How does a protein grip a surface that mixes large aromatic rings with charged side chains? Rings offer broad faces to pack against, while charges need either water or a partner. That is the problem posed by this site, formed of strands and loops, on a DUF1488 domain-containing protein from Alcaligenaceae. Our binder is a nanobody. All structures and changes in binding described here are computed, not measured.

Target: MAAIWEIAVVEDGAVFWLETGHRYVACRCTTDVLRRVERSTGLSGVAALRAAEDELVEEASRRLAEREDLPLRLAYHD

Starting nanobody: QVQLQESGGGLVQAGGSLRLSCAASGGTDSISYMAWFRQAPGKAREFAAGINVLTETTDYEDSVKGRFTISRDNAKNTMYLQMNSLKPEDTAVYYCAAGTSPKSRSLSNPATYDYWGKGTQVTVSS

Computed backbone of the complex, before any changes:
């Protein structure tokens, strides 16, 4: 079962690891995406990303299935 | 199946500098943490410096702060340890270590690391 780990806000947005059962995959999102997550959840920073975990896992998993280059660069769908 | 290869060790006079390199190969996409540990003769292996690969945050053992700098070149999957103002007590075998599980948050805990290099000798003479 997929999960995200070690969520961190960084200078250019946020990063985390997607656990896919076999391995860990680096993921990142831009500051603009982080702000969308914050508006959608009403939270800030790591708390906002944790609250949106299911959506982030779905987006990251889709991009991984499409064999995108690592780190996966995520969008956010409200 | 990550392989780690250290290089850059050697003999140096006190006050001198060395730069260690650790080249990682194999399944490197999952490397979450990298670190340098060192072991002096007759002593336990101890943490020297570590880096979180994704956030680039670093940690250092107190006795090396300000003298050692850990860095990483993501394009080459290579970690470096710049060692300045070397002292005889820095004499040790230096081991590169890599962890592939981001669930651990301690850079200084040897249990964080799943893969270890063979080590490179650093000898600092008076």
């Amino acid at each position: 079962m997929a999960a995200i780990w070690e969520i961190a806000v960084v200078e250019d947005g946020a990063v985390f690891w997607l656990e896919t059962g076999h391995r860990y995959v680096a993921c990142r999102c831009t500051t603009d995406v982080l702000r969308r997550v914050e508006r959608s959840t009403g939270l800030s920073g790591v708390a906002a990303l944790r609250a949106a975990e299911d959506e982030l896992v779905e987006e990251a998993s889709r991009r991984l299935a499409e064999r995108e280059d690592l780190p996966l660069r995520l969008a956010y769908h409200d | 199946q990550v392989q780690l290869q250290e290089s850059g060790g050697g003999l140096v006079q006190a006050g001198g500098s060395l730069r260690l390199s650790c080249a990682a190969s194999g399944g490197t996409d999952s490397i979450s943490y990298m670190a340098w540990f060192r072991q002096a003769p007759g002593k336990a292996r101890e943490f020297a410096a570590g880096i979180n690969v994704l956030t680039e945050t670093t940690d250092y053992e107190d006795s090396v702060k300000g003298r050692f700098t850990i860095s990483r070149d993501n394009a080459k999957n290579t970690m470096y340890l710049q060692m300045n103002s070397l002292k005889p007590e820095d004499t040790a075998v230096y081991y590169c270590a890599a962890g592939t599980s981001p669930k651990s948050r301690s850079l200084s805990n040897p249990a964080t690391y799943d893969y270890w290099g063979k080590g490179t000798q650093v000898t600092v003479s008076s």

Numbering is sequential along each chain, not by an antibody scheme. Every substitution is in the binder, and each candidate is compared with the template, the best design so far.

Problem. Claim: the Lys103Arg candidate and the template bind about equally. True or false?

Solution. False; it is predicted to bind worse. Lys103, in CDR3, only grazes target Glu6. Arginine keeps the charge but has a broader tip, and the candidate finds no reliable pose, so the cause is unclear.

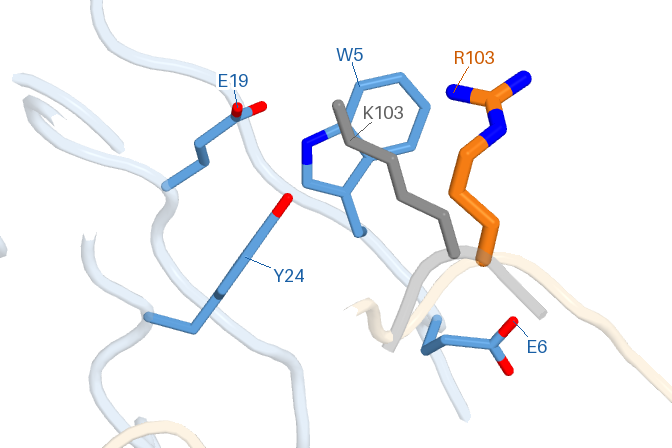
Lys103Arg near target Trp5, Glu6, Glu19 and Tyr24, with the old side chain gray, the new one orange and target residues blue. Each close-up shows one of several predicted models, with close polar atoms joined by dashes; some don't hold up in repeat predictions, and the text doesn't count them.

Problem. Is the candidate with Ser32Ile and Ser101Asn worse at binding than the template?

Solution. Yes, worse in the prediction. Ser32 in CDR1 rests on target Trp17, and Ser101 in CDR3 on target Tyr24. Both grow, and the pose becomes uncertain. Either could be responsible.

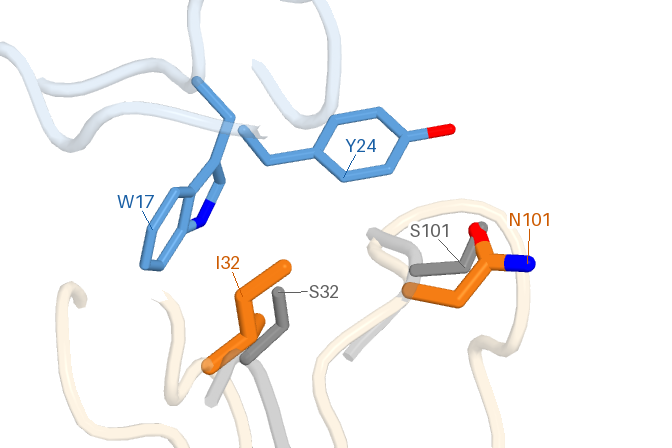
Ser32Ile and Ser101Asn beside target Trp17 and Tyr24.

Problem. A colleague thinks Ser30Asp with Leu54Val weakens binding. Do you agree?

Solution. The prediction sides with your colleague. Ser30 hydrogen-bonds to the backbone of target Tyr24, while Leu54 in CDR2 lies against target Val15, Phe16 and Trp17. No dependable pose emerges; perhaps aspartate cannot replace the hydroxyl, or valine is too short.

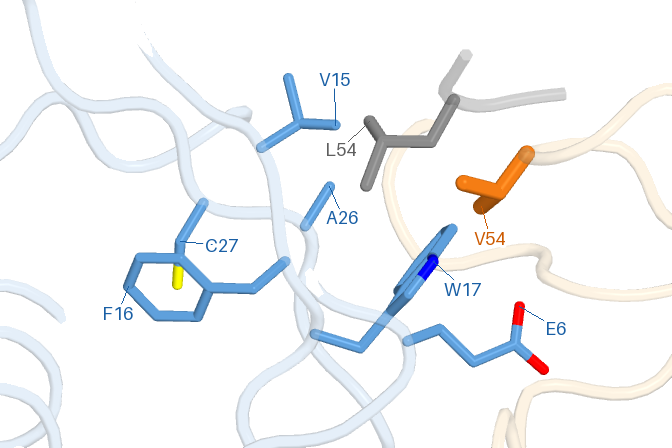
Leu54Val near target Val15, Phe16, Trp17 and Ala26.

Problem. Would Ser101Phe make the binder worse or better?

Solution. Worse, as modelled. Phenylalanine might seem a natural partner for target Tyr24, which Ser101 touches, but the candidate cannot be placed with confidence. The ring may need more room than there is.

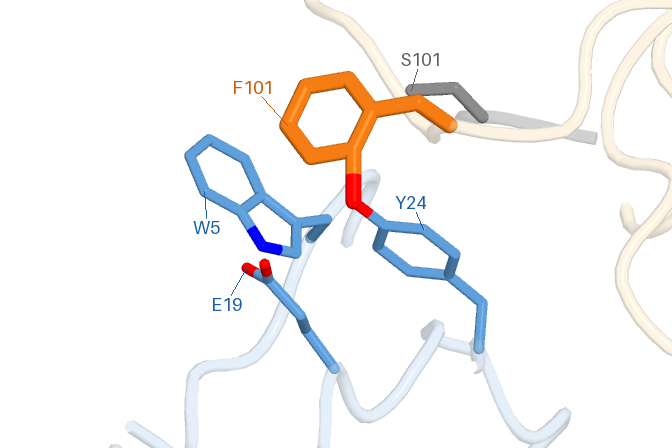
Ser101Phe near target Trp5, Glu19 and Tyr24.

Problem. Characterise the binding outcome of Ser32Val.

Solution. Predicted binding improves, and this becomes the template. Valine, like serine, sits against target Trp17, but its nonpolar surface probably suits the ring better. Binder Leu54 also reaches target Ala26, although binder Ser30 loses its hydrogen bond to the target backbone.

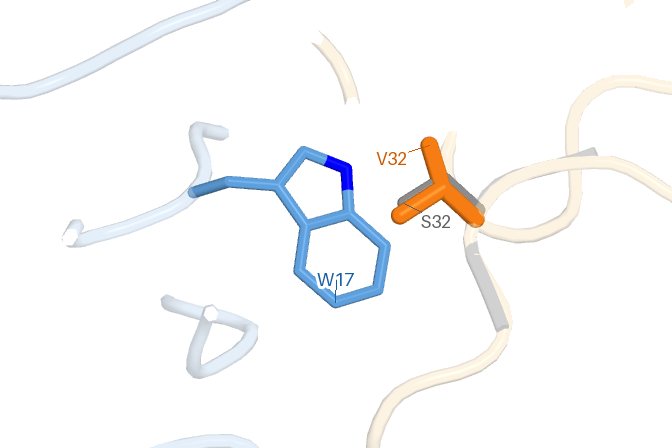
Ser32Val beside target Trp17.

Problem. Claim: Leu54Ile with Ser101Ile leaves binding about the same. True or false?

Solution. False; predicted binding is far worse. Leu54 covers target Val15, Phe16, Trp17 and Ala26, and Ser101 meets target Tyr24. No trustworthy pose remains. Isoleucine branches close to the backbone, which could be awkward at either position.

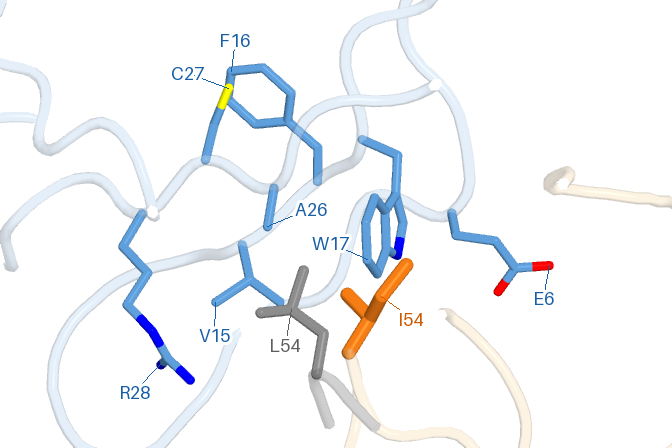
Leu54Ile, laid onto the template's pose, near target Val15, Phe16, Trp17 and Ala26.

Problem. Is the candidate with Leu54Tyr and Lys103Ile worse than the template?

Solution. Yes, far worse by computation. In this template, Lys103 leans on target Trp5 and forms a salt bridge with target Glu19. Isoleucine cannot pair with that charge, and tyrosine may overfill leucine's nonpolar patch. With the pose unresolved, both remain suspects.

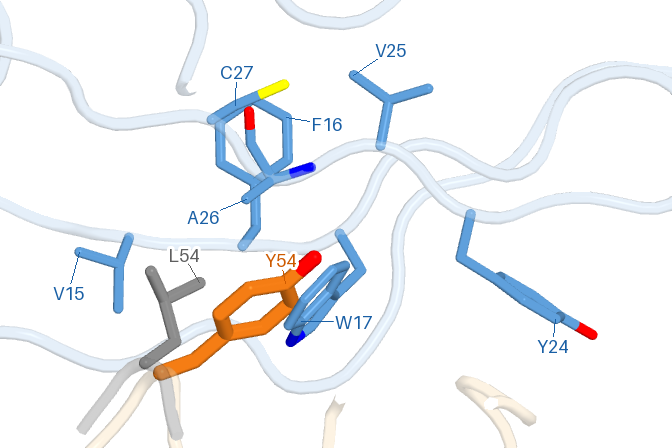
Leu54Tyr, laid onto the template's pose, near target Val15, Phe16, Trp17 and Ala26.

Problem. Your colleague expects Ser30Glu with Thr100Gly to bind more poorly. Is that so?

Solution. Yes, according to the prediction. Both original residues merely brush target Tyr24, so their contacts do little to explain why the candidate lacks a convincing pose. Glycine may loosen CDR3.

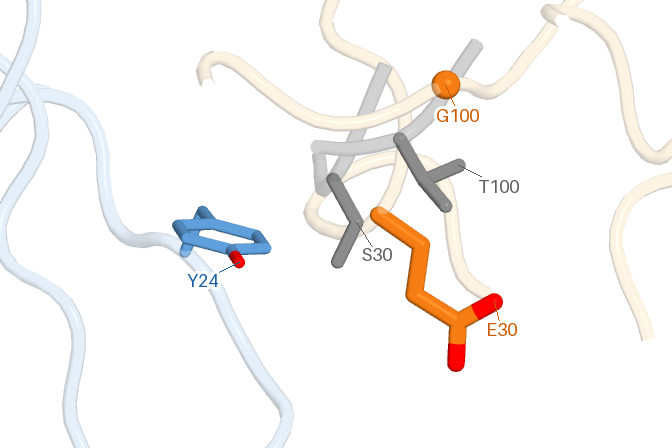
Thr100Gly and Ser30Glu near target Tyr24.

Problem. Hypothetically, would Val32Pro with Lys103Arg help or hurt?

Solution. It is predicted to hurt. Val32 contacts target Trp17, and Lys103 target Trp5 and Glu19, but the candidate has no settled pose. Proline could distort CDR1, though Lys103Arg has already lost ground alone.

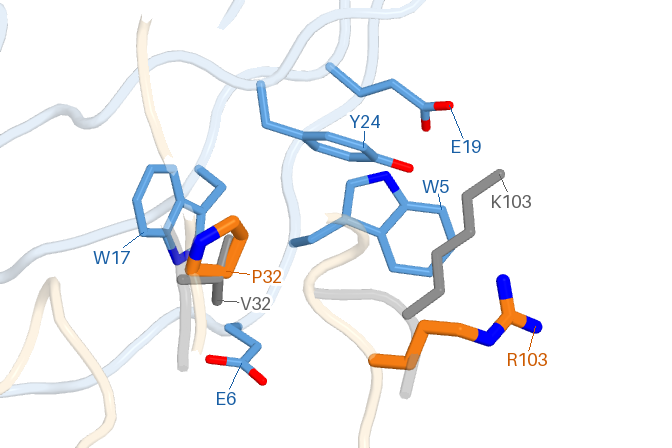
Lys103Arg and Val32Pro near target Trp5, Trp17 and Glu19.

Problem. Characterise the outcome of Ser30Ile with Pro102Met.

Solution. Modelled binding is greatly impaired, with no reliable pose. Ser30 hardly meets the target, whereas Pro102 nestles among target Trp5, Glu6, Trp17 and Tyr24. Losing its compact, rigid ring is the likelier cause, though that is not tested alone.

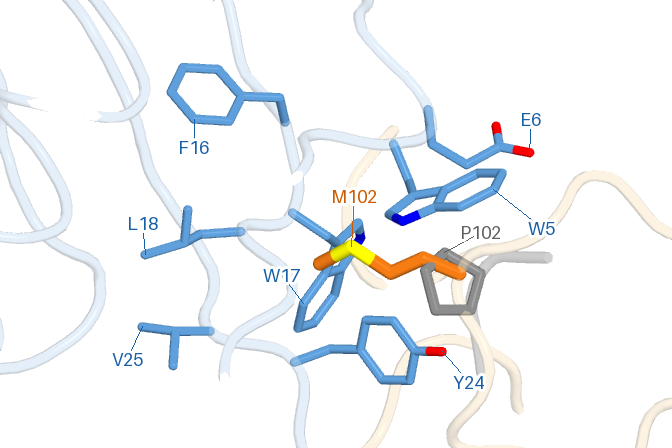
Pro102Met, laid onto the template's pose, among target Trp5, Glu6, Trp17 and Tyr24.

Problem. Claim: the Asn52Tyr candidate and the template bind about equally. True or false?

Solution. False; it is predicted to bind better and becomes the template. Both side chains at this CDR2 position only skim target Glu6, and binder Tyr33 loses a hydrogen bond to that glutamate. The contacts do not explain the gain.

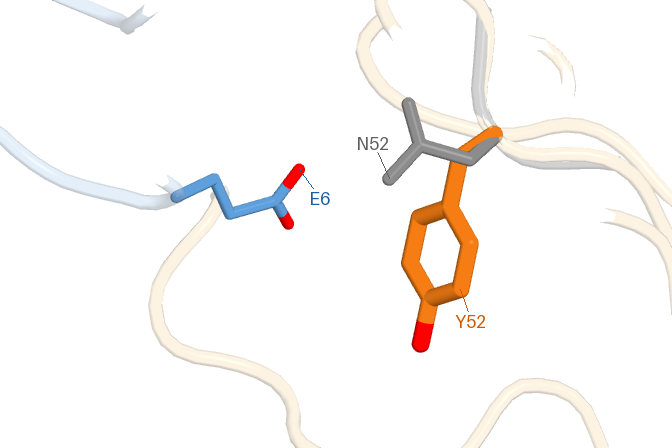
Asn52Tyr beside target Glu6.

Problem. Is the candidate with Lys103Arg and Asn109Asp worse at binding?

Solution. Yes, it is computed to be worse. Arginine keeps the contact with target Trp5 and the salt bridge to Glu19, and trades packing on Tyr24 for a hydrogen bond. Binder Tyr52 even gains hydrogen bonds to target Trp17 and the Glu6 backbone. Position 109 makes no lasting contact either way. Extra hydrogen bonds evidently do not guarantee a better design.

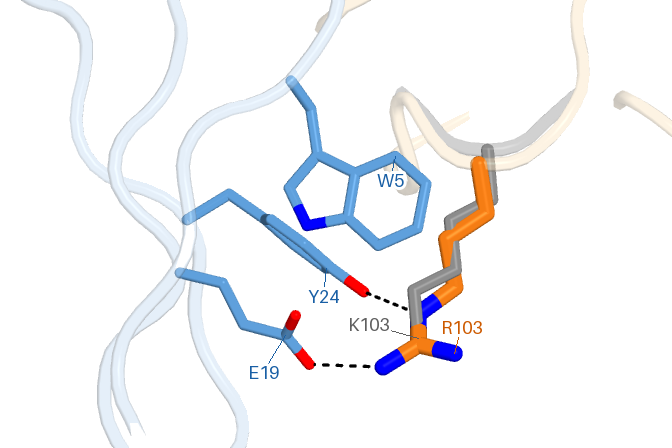
Lys103Arg near target Trp5, Glu19 and Tyr24.

Problem. Your colleague suspects that Thr55Ser with Ser101Asn weakens binding. What is your opinion?

Solution. Predicted binding is stronger, and both substitutions enter the template. Ser55 brushes target Val10 as well as the Ala8 and Val15 that threonine grazes, while position 101 stays in faint contact with target Tyr24. Such small shifts give no clear explanation, but Asn101, earlier part of a losing pair, is acceptable here.

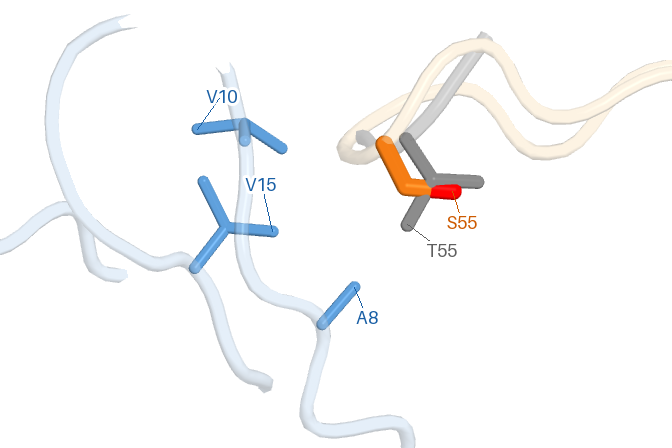
Thr55Ser near target Ala8, Val10 and Val15.

Problem. Would Tyr33Arg with Thr57Arg make the binder worse or better?

Solution. Better, as modelled, and both are carried forward. Neither original residue holds a steady contact in this template. Arg33 just reaches target Glu6, while Arg57 stays clear. Added positive charge may suit this acidic target, but the credit cannot be divided.

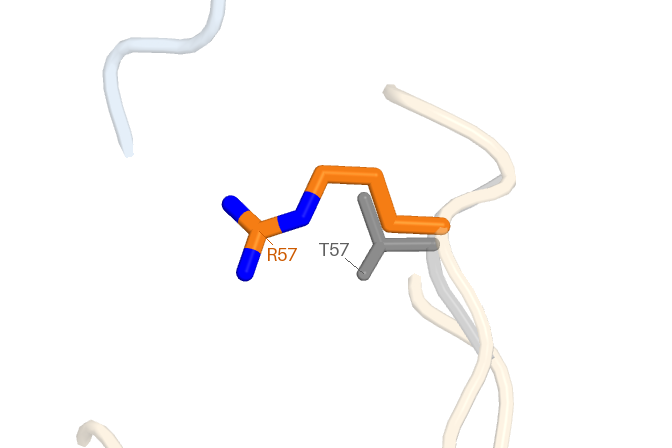
Thr57Arg, with no target residue close enough to be drawn.

Problem. Characterise the outcome of Val32Leu with Lys103Met.

Solution. Predicted binding is severely impaired, and the pose is uncertain. Methionine resembles lysine's nonpolar stem, which lies on target Trp5 and Tyr24, but cannot form the salt bridge to Glu19. Leucine may also crowd target Trp17, where valine fits.

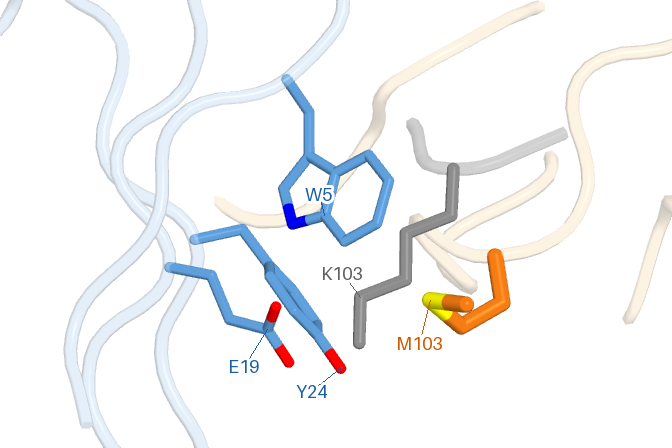
Lys103Met near target Trp5, Glu19 and Tyr24.

Problem. Claim: Ser55Gly with Pro102Asn makes little difference. True or false?

Solution. False; the computed outcome is far worse, without a dependable pose. Ser55 contacts the target only lightly, but Pro102 sits among target Trp5, Trp17 and Tyr24. Polar asparagine is plausibly a poor match for those rings, and both substitutions could loosen their loops.

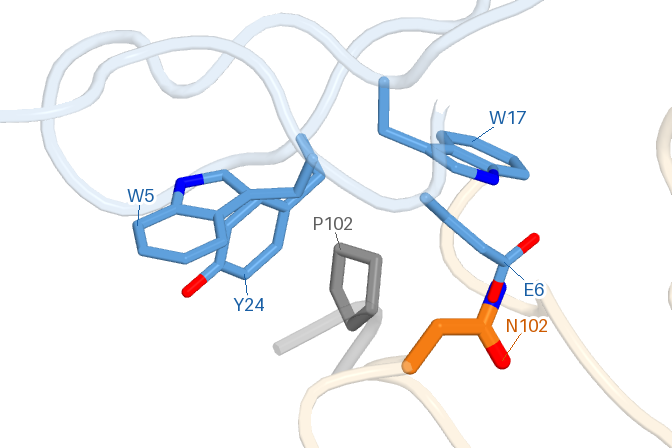
Pro102Asn, laid onto the template's pose, among target Trp5, Trp17 and Tyr24.

Problem. Is the candidate with Ile31Leu and Leu54Val worse than the template?

Solution. Yes, far worse in the prediction. Position 31 grazes target Trp17 before and after. Val54 keeps leucine's backbone hydrogen bond to target Arg28 and still meets Val15 and Trp17, but loses Phe16 and Ala26. Its shorter reach is the probable cost.

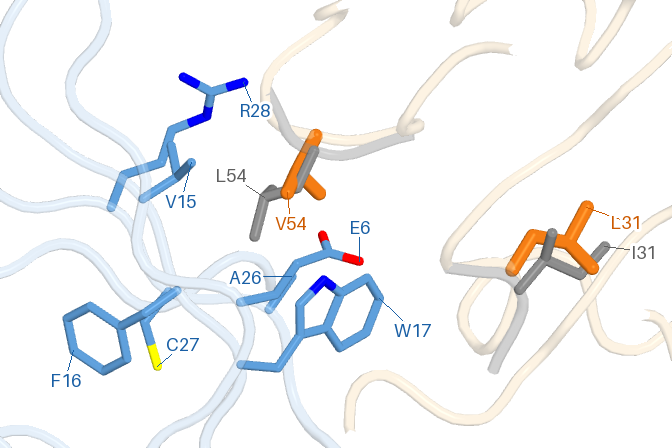
Leu54Val and Ile31Leu near target Val15, Phe16, Trp17, Ala26 and Arg28.

Problem. Your colleague believes Leu54Gln with Pro102Ile binds more poorly. Is that true?

Solution. Yes, much more poorly, as predicted. Gln54 hydrogen-bonds to the backbone of target Phe16 but gives up packing on it, along with the bond to Arg28. Ile102 keeps proline's partners and adds target Glu6, while binder Lys103 slips off target Tyr24. A buried amide or the loss of proline's rigidity could be to blame.

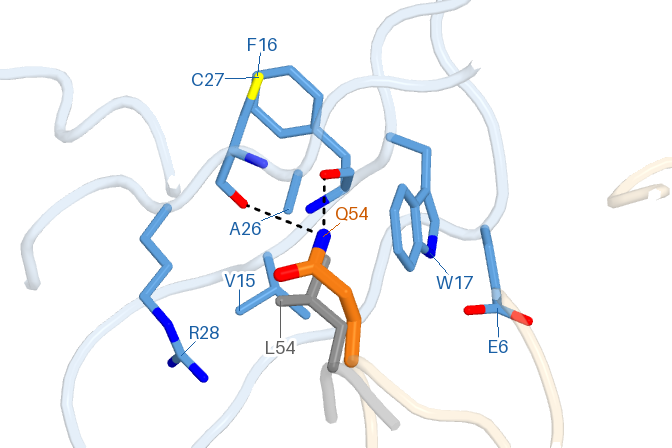
Leu54Gln near target Val15, Phe16, Trp17, Ala26 and Arg28.

The best design overall carries Ser32Val, Tyr33Arg, Asn52Tyr, Thr55Ser, Thr57Arg and Ser101Asn. It is predicted to bind far better than the start, with moderate confidence in its modelled interface.

Final nanobody: QVQLQESGGGLVQAGGSLRLSCAASGGTDSIVRMAWFRQAPGKAREFAAGIYVLSERTDYEDSVKGRFTISRDNAKNTMYLQMNSLKPEDTAVYYCAAGTNPKSRSLSNPATYDYWGKGTQVTVSS

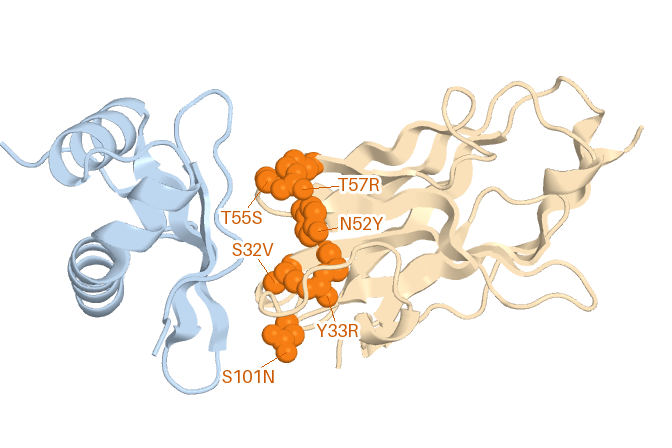
The whole final complex, with the target pale blue, the binder pale orange and the side chains that differ from the start as orange spheres.

What does this target want? The predictions favor closely fitted nonpolar side chains around its aromatic rings. Binder Val32 rests on target Trp17, and binder Leu54 covers target Val15, Phe16, Trp17 and Ala26 while its backbone bonds to Arg28. Binder Pro102 fits among target Trp5, Trp17 and Tyr24. Binder Lys103 combines a stem for packing on target Trp5 and Tyr24 with a charge for Glu19, and binder Tyr52 lies against target Glu6 in the final model.

The predictions argue against replacing Leu54, Pro102 or Lys103, even with close relatives, and against going larger than valine at 32, although most of that evidence comes from paired substitutions. They also disfavor phenylalanine at 101. They favor keeping this core and refining its edges, where a small polar residue at 55, asparagine at 101 and arginines at 33 and 57 accompany the gains.